Sequence preferences of a minibinder against a DPANN phosphoesterase domain

The target is a calcineurin-like phosphoesterase domain-containing protein from the DPANN group: MKIFITSDTHFSHGNIIGYTGRPFKTAEEMDNEIIKRWDKKVGKDDLVIHLGDFGLGSKEEIIGIKNQLNGTIILLKGNHDHKSTREAGFILIKGALEIGKIIFSHSPLLKEDIPKGFINVHGHIHEKESFNGINVSVEKTGYAPISLEELSEIIKEKAK

The starting design is an 87-residue minibinder: MRRNRLVFAVKRDEDGDPVVEAVLRDDDDDDDDDDGVEYVLRIYPNGKKEKIKSLSKEYERVAELLGLAMFDYLEEWVEEEEEEEEQ

Folding the sequences together gives this model.
Amino acid sequence: MKIFITSDTHFSHGNIIGYTGRPFKTAEEMDNEIIKRWDKKVGKDDLVIHLGDFGLGSKEEIIGIKNQLNGTIILLKGNHDHKSTREAGFILIKGALEIGKIIFSHSPLLKEDIPKGFINVHGHIHEKESFNGINVSVEKTGYAPISLEELSEIIKEKAK
Amino acid sequence: MRRNRLVFAVKRDEDGDPVVEAVLRDDDDDDDDDDGVEYVLRIYPNGKKEKIKSLSKEYERVAELLGLAMFDYLEEWVEEEEEEEEQ
């Protein structure tokens, strides 16, 4: 069983393509390609920590996409995870998730809120660079989840 | 809006064996006088669980899923701390 991390998939959100420069022509093309890349890496028995902003479709659209994705999804609620997403049957939590010395959050934490020796892994800022942490929005990760092993390598490189 | 933090740590029991503790804390601050701890689950390598306090089924499910998964990652979590202690 492996753990994967992703954020800000924005399924069924056509306007996000223009806003953040995603290399897709339509929301349908984007959704299908993200699902394909997700399922290529994530197995049926794996866990995915999704740091928020899953999608903007109807409840039926969100459930349909969720059912195509491998793994068990733990969703940290983001700003755009409204009623349709909240009612789609996710394991959903509000706030942050701290595992060892990694703090997972939807939005980047302020430097003063990151304890010494800890690292903040977050989404929310899409294509932009993180000043105090590691941005795992799909725009930064090739529109696919990253494994915990891949994240560990990124953390080691940033510490140099 | 309330902002919680679910905190996972690998601890060691009296015999030196690893256990996973999952603790739900209020992440905003400690604006009340309690410690902000609302949920504590201990998970043992054999899958045994000790539930100290429970508030939300969603957090309990996350604690159980991730807590068990952390035993597959013990080397990553424990070994990374050794490099910070030069003395």

The site consists of an exposed strand edge and an adjoining hydrophobic surface. The binder's first strand pairs with that edge through backbone hydrogen bonds to target A96, E98 and G100, while its helix lies across target residues including I3, I49, I74, I93, L97, I99 and L148. Every structure and effect described here is a prediction, and none rests on a binding measurement. Each mutant is built from and compared with the template, meaning the best design so far.

The first mutant combines L6E and L65P. Binder L6 pairs with the backbone of target A96 and E98 and rests against L97, while L65 in the helix contacts target L47. Predicted affinity falls, and the starting design remains the template. The mutant has no reliable placement on the target. A charge among hydrophobic residues and a proline within a helix are both plausible causes.

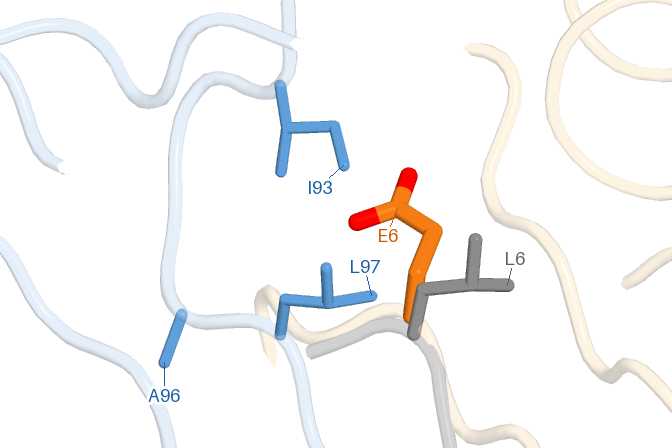
L6E near target I93, A96 and L97, with the old side chain in gray, the new one in orange and target residues in blue. In every panel, a dashed line is a polar contact in that particular model; the description keeps to bonds found in a majority of the models.

N4D and V7A alter the first strand, where N4 makes a backbone hydrogen bond to target A96 and V7 lies against target E98. Predicted affinity is essentially unchanged, and neither mutation is kept. Both contacts survive, while binder L66 gains target I99 and binder Y59 loses its hydrogen bond to target K94. The tolerance at position 4 may reflect an interaction made through the backbone.

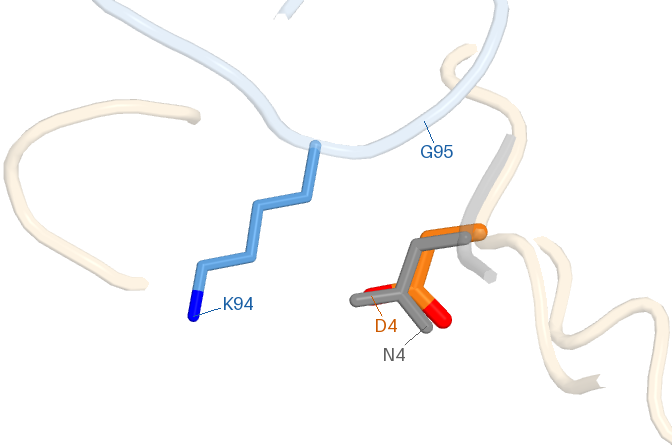
Binder mutation N4D beside target K94 and G95.

F8L and M70L replace two residues that touch target I99. F8 also contacts target L97 and pairs with the backbone of E98 and G100. By the model, this mutant is more likely to bind, and it becomes the template. L8 retains only the backbone bond to target E98, and L70 still meets target I99. No added contact explains the gain, although the two leucines may fit more easily between binder and target.

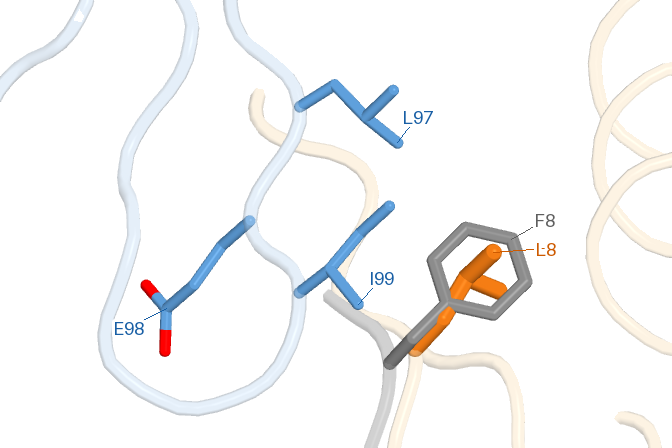
F8L alongside target L97, E98 and I99.

L6Y and L70I exchange the leucines that rest on target L97 and I99, respectively. Predicted affinity drops, so both leucines stay. The new residues preserve those contacts and the strand pairing, but binder V62 loses target I74, and binder L66 loses target I49 and L97. The larger ring or the β-branched isoleucine may shift the helix away from the surface.

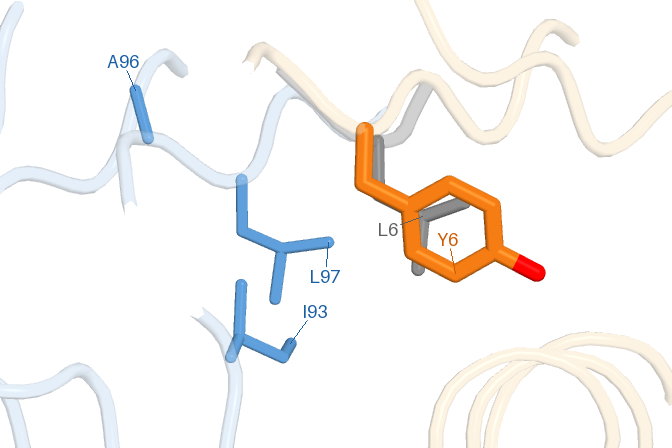
L6Y with target I93, A96 and L97.

In the mutant carrying M1A and L8W, the original binder M1 only grazes target L109 and D113, and L8 makes its backbone bond to target E98. Predicted affinity falls sharply, leaving the template as it is. The model finds no convincing bound arrangement. Tryptophan may be too large for position 8, although its effect cannot be separated from that of M1A.

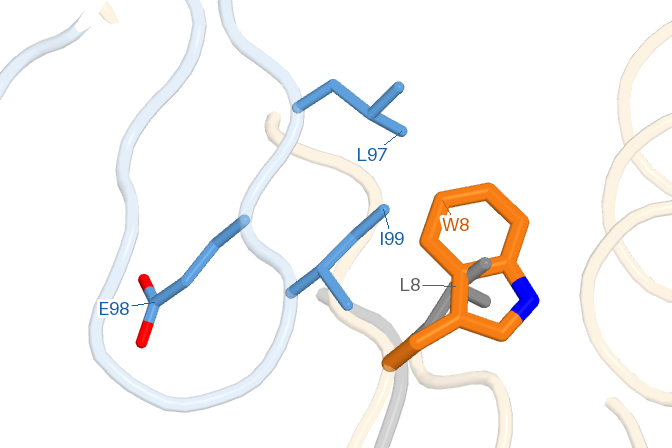
L8W next to target L97, E98 and I99.

R2D changes a loop residue without a consistent target contact, and W77F changes a helix residue that, in this template, touches only target L148. Together they raise predicted affinity greatly, and both enter the template. D2 just brushes target G95, whereas F77 sits against target I99, G100, I102 and L148. This suggests that the smaller ring fits well, but W77 reaches the same residues in the starting design, and the charge reversal may also contribute.

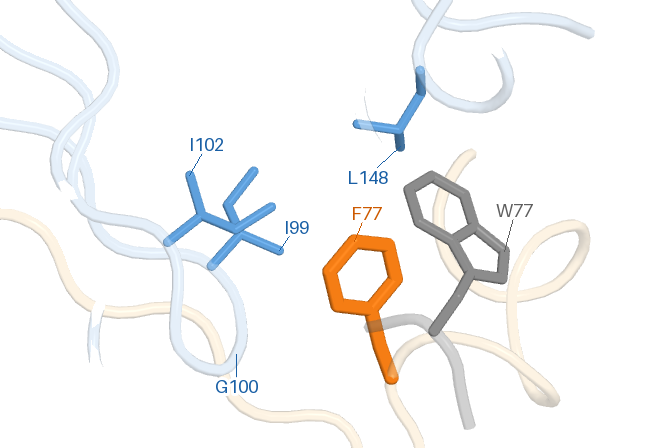
W77F among target I99, G100, I102 and L148, with the old binder laid onto the new pose.

L6M, Y59I and E85R come together next. L6 contacts target L97, Y59 lies on target I93 and hydrogen bonds to the backbone of K94, and binder E85 has no lasting contact. The model rates the mutant less likely to bind, and it is set aside. M6 reproduces the leucine's contacts and R85 stays clear of the target, but I59 loses both of the tyrosine's interactions. Removal of the long ring and its hydroxyl is therefore the likeliest cause.

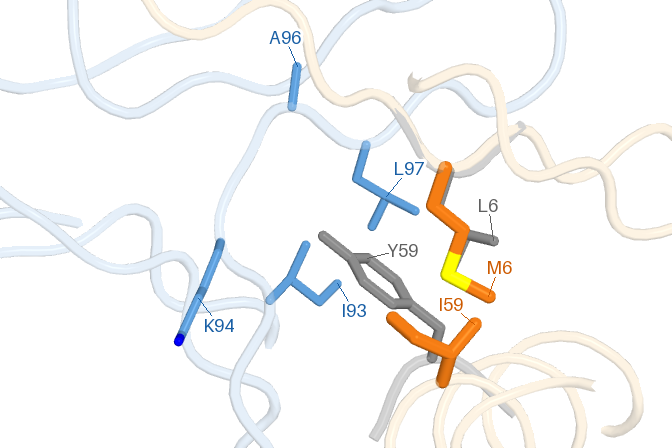
L6M and Y59I with target I93, K94, A96 and L97.

Another mutant carries L8Y, R25W and D72R. L8 now pairs with the backbone of both target E98 and G100, while R25 and D72 make glancing contact with target E98 and target M1, respectively. A large fall in predicted affinity follows, and the template is retained. No dependable complex emerges to explain it. As with L8W, a large aromatic residue may crowd position 8, though either accompanying mutation could be responsible.

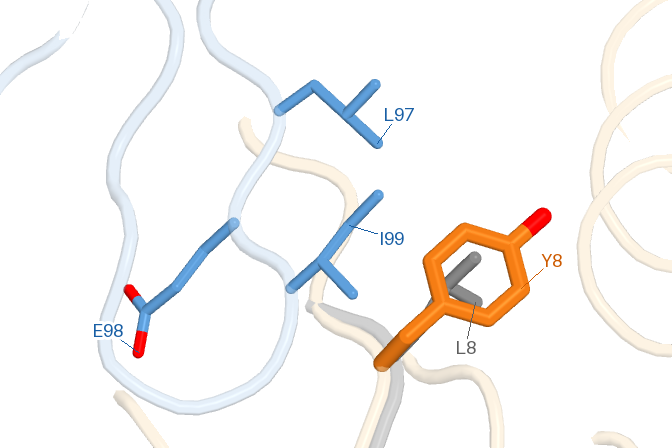
L8Y beside target L97, E98 and I99.

R5M and L66Q affect strand and helix together. R5 forms a salt bridge with target E98 and lies along A96 and I103, and binder L66 sits among target L47, I49, I74 and L97. This mutant is far less likely to bind, by the model, and is discarded. Its position on the target is uncertain. Methionine cannot form the salt bridge, and glutamine brings a polar amide to a hydrophobic patch, so both probably carry a cost.

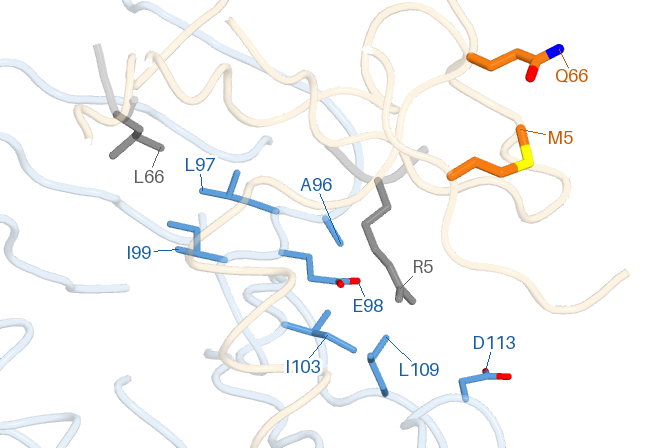
L66Q and R5M laid onto the earlier design's pose, with target A96, L97, E98, I99, I103, L109 and D113.

V7L, R25F and A69S are tested as a group. V7 rests on target E98, which R25 only skims, and A69 contacts target M1 and I3. Predicted affinity declines steeply, and none is kept. L7 still touches target E98, F25 has no stable contact, and S69 holds target I3 but loses target M1. A hydroxyl may suit this nonpolar spot poorly, but such modest contact changes do not fully explain the size of the fall.

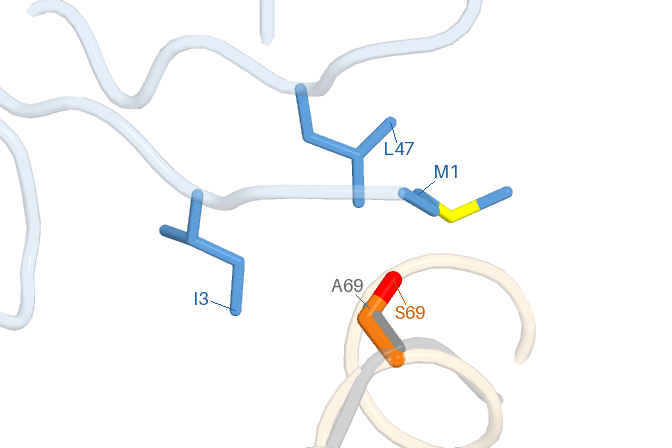
A69S near target M1, I3 and L47.

L6I and L70R return to the leucines lying against target L97 and I99. The model makes binding much less likely, so the template stands. The mutant cannot be placed with confidence. Arginine would bring a long, charged side chain against target I99, which seems the greater disruption, although the altered branching at position 6 may matter too.

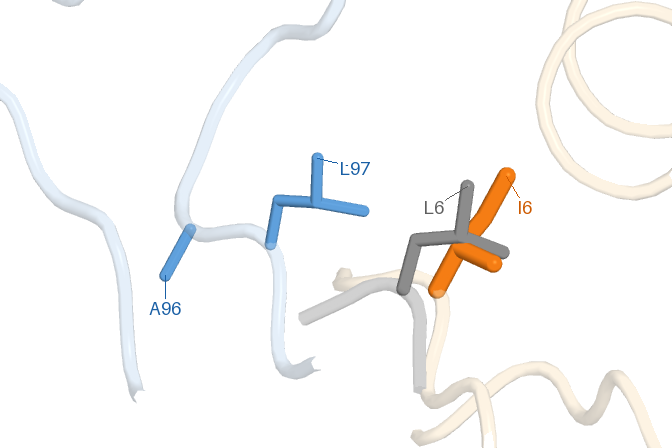
L6I with target A96 and L97.

The next mutations are D2H, R5Q and Y73W. D2 lightly touches target G95, and R5 makes the salt bridge to target E98. Y73 hydrogen bonds to the backbone of target I3 and contacts I3, L148 and E149. Predicted affinity is much lower, and the template is unchanged. H2 has no consistent contact, while Q5 trades the salt bridge for a hydrogen bond and loses target I103. W73 loses target I3, and binder A69 loses target M1. Giving up two specific polar interactions plausibly accounts for much of the decline.

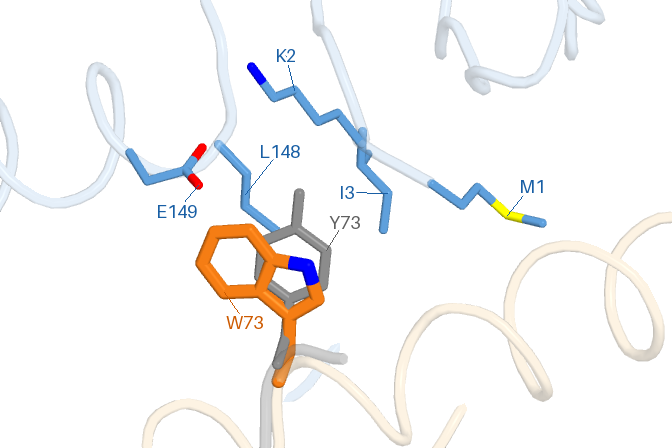
Y73W among target M1, K2, I3, L148 and E149.

A69W and Y73N redistribute bulk along the helix, where A69 meets target M1 and I3 and Y73 spans target I3, L148 and E149. Predicted affinity falls a long way, and the pair is dropped. W69 keeps the alanine's contacts and adds target L148, but N73 no longer engages the target. Binder L66 also loses target I49, and F77 loses target I102 and L148. Asparagine is probably too short, and tryptophan may prop the helix off the surface.

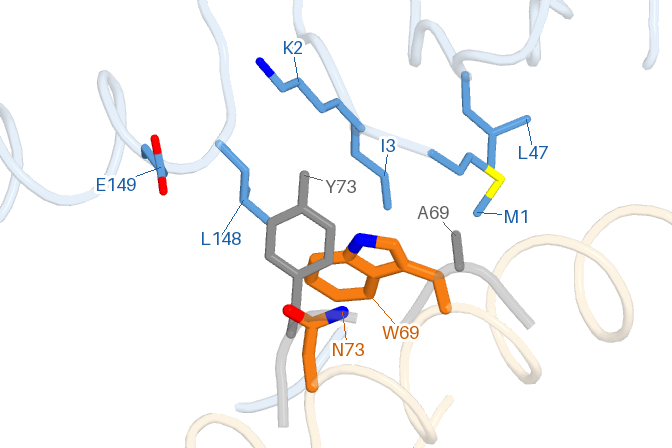
A69W and Y73N with target M1, K2, I3, L47, L148 and E149.

L70W and Y73M replace the leucine on target I99 and the tyrosine bonded to target I3. By the model, the mutant is far less likely to bind, and it is not adopted. W70 reaches target I3, I99, F104 and L148, and binder L8 gains I99, but M73 retains only target L148. Binder A69 loses target M1, and F77 loses target I99 and I102. The tryptophan's extra contacts apparently fail to offset the missing tyrosine and the disturbed neighbors.

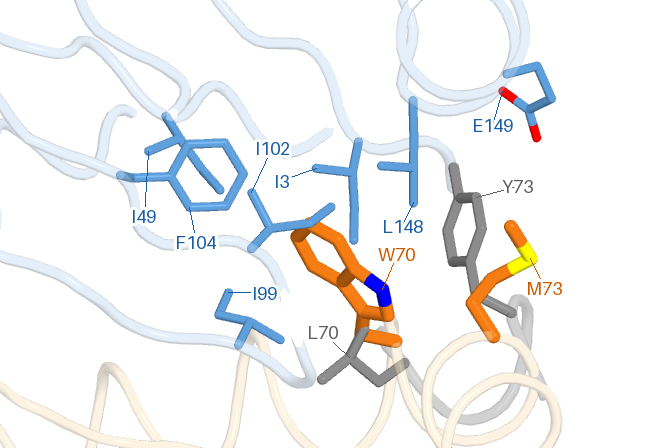
Y73M and L70W with target I3, I49, I99, I102, F104, L148 and E149.

D2P and V62I change the loop residue grazing target G95 and the valine lying on target I74 and I93. Predicted affinity goes down, and the template stays. P2 contacts target A96, I103 and L109, while binder M1 gains target I103 and P115 and a backbone bond to D113. However, I62 exchanges target I74 for I91, and binder R5 no longer lies against target E98 and I103. These losses may outweigh the gains at the N terminus.

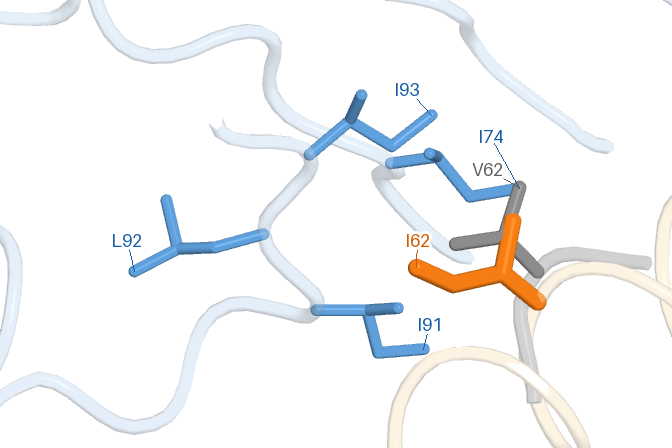
V62I beside target I74, I91, L92 and I93.

D2P is also combined with E76L and V78L. In the template, D2 and E76 only brush target G95 and S152, respectively, and V78 has no persistent contact. Predicted affinity rises, and all three mutations are kept. P2 rests on target A96 and L109, and binder M1 again contacts target I103 and P115 and hydrogen bonds to D113. R5 loses target I103 but stays against E98. L76 settles on target S152, while L78 remains off the interface. Proline may stiffen the N terminus, and E76L removes a negative charge near target E149, but no mutation is isolated. The contrast suggests that V62I is the liability in the preceding mutant.

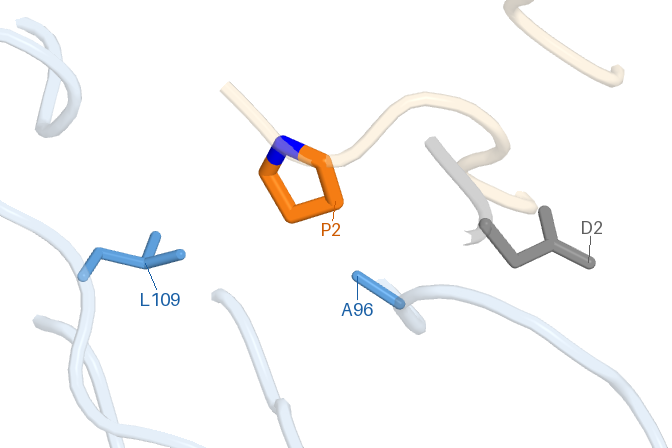
D2P with target A96 and L109, the old binder laid onto the new pose.

This mutant is the best design overall. It differs from the start by R2P, F8L, M70L, E76L, W77F and V78L, has a confidently modelled interface, and is far more likely to bind, by the model. Its sequence is: MPRNRLVLAVKRDEDGDPVVEAVLRDDDDDDDDDDGVEYVLRIYPNGKKEKIKSLSKEYERVAELLGLALFDYLELFLEEEEEEEEQ

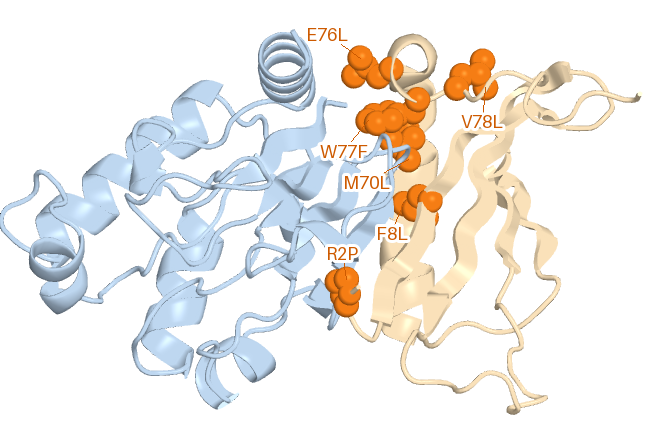
The final complex, with the target in pale blue, the binder in pale orange and side chains that differ from the start as orange spheres.

Against this target, the predictions favor a binder that pairs with the strand edge and covers the adjacent hydrophobic surface with closely fitting side chains. Because the mutations come in groups, preferences at single positions are inferences. Binder positions 4 to 8 supply the pairing, with arginine at 5 for the salt bridge to target E98 and leucines at 6 and 8. Aspartate at 4 and alanine at 7 are tolerated, and proline at 2 accompanies additional contacts around target L109 to P115.

Along the helix, the predictions favor tyrosines at 59 and 73, each joining hydrophobic contact to a hydrogen bond with the target backbone. The nonpolar face is formed by V62, L66, a small A69, L70 and F77, with L76 at its margin. They disfavor charged or polar residues at 6, 66, 69 and 70, large aromatic rings at 6, 8, 69 and 70, proline within the helix, and replacement of either tyrosine. Added bulk appears unhelpful where its new contacts come at the expense of existing ones.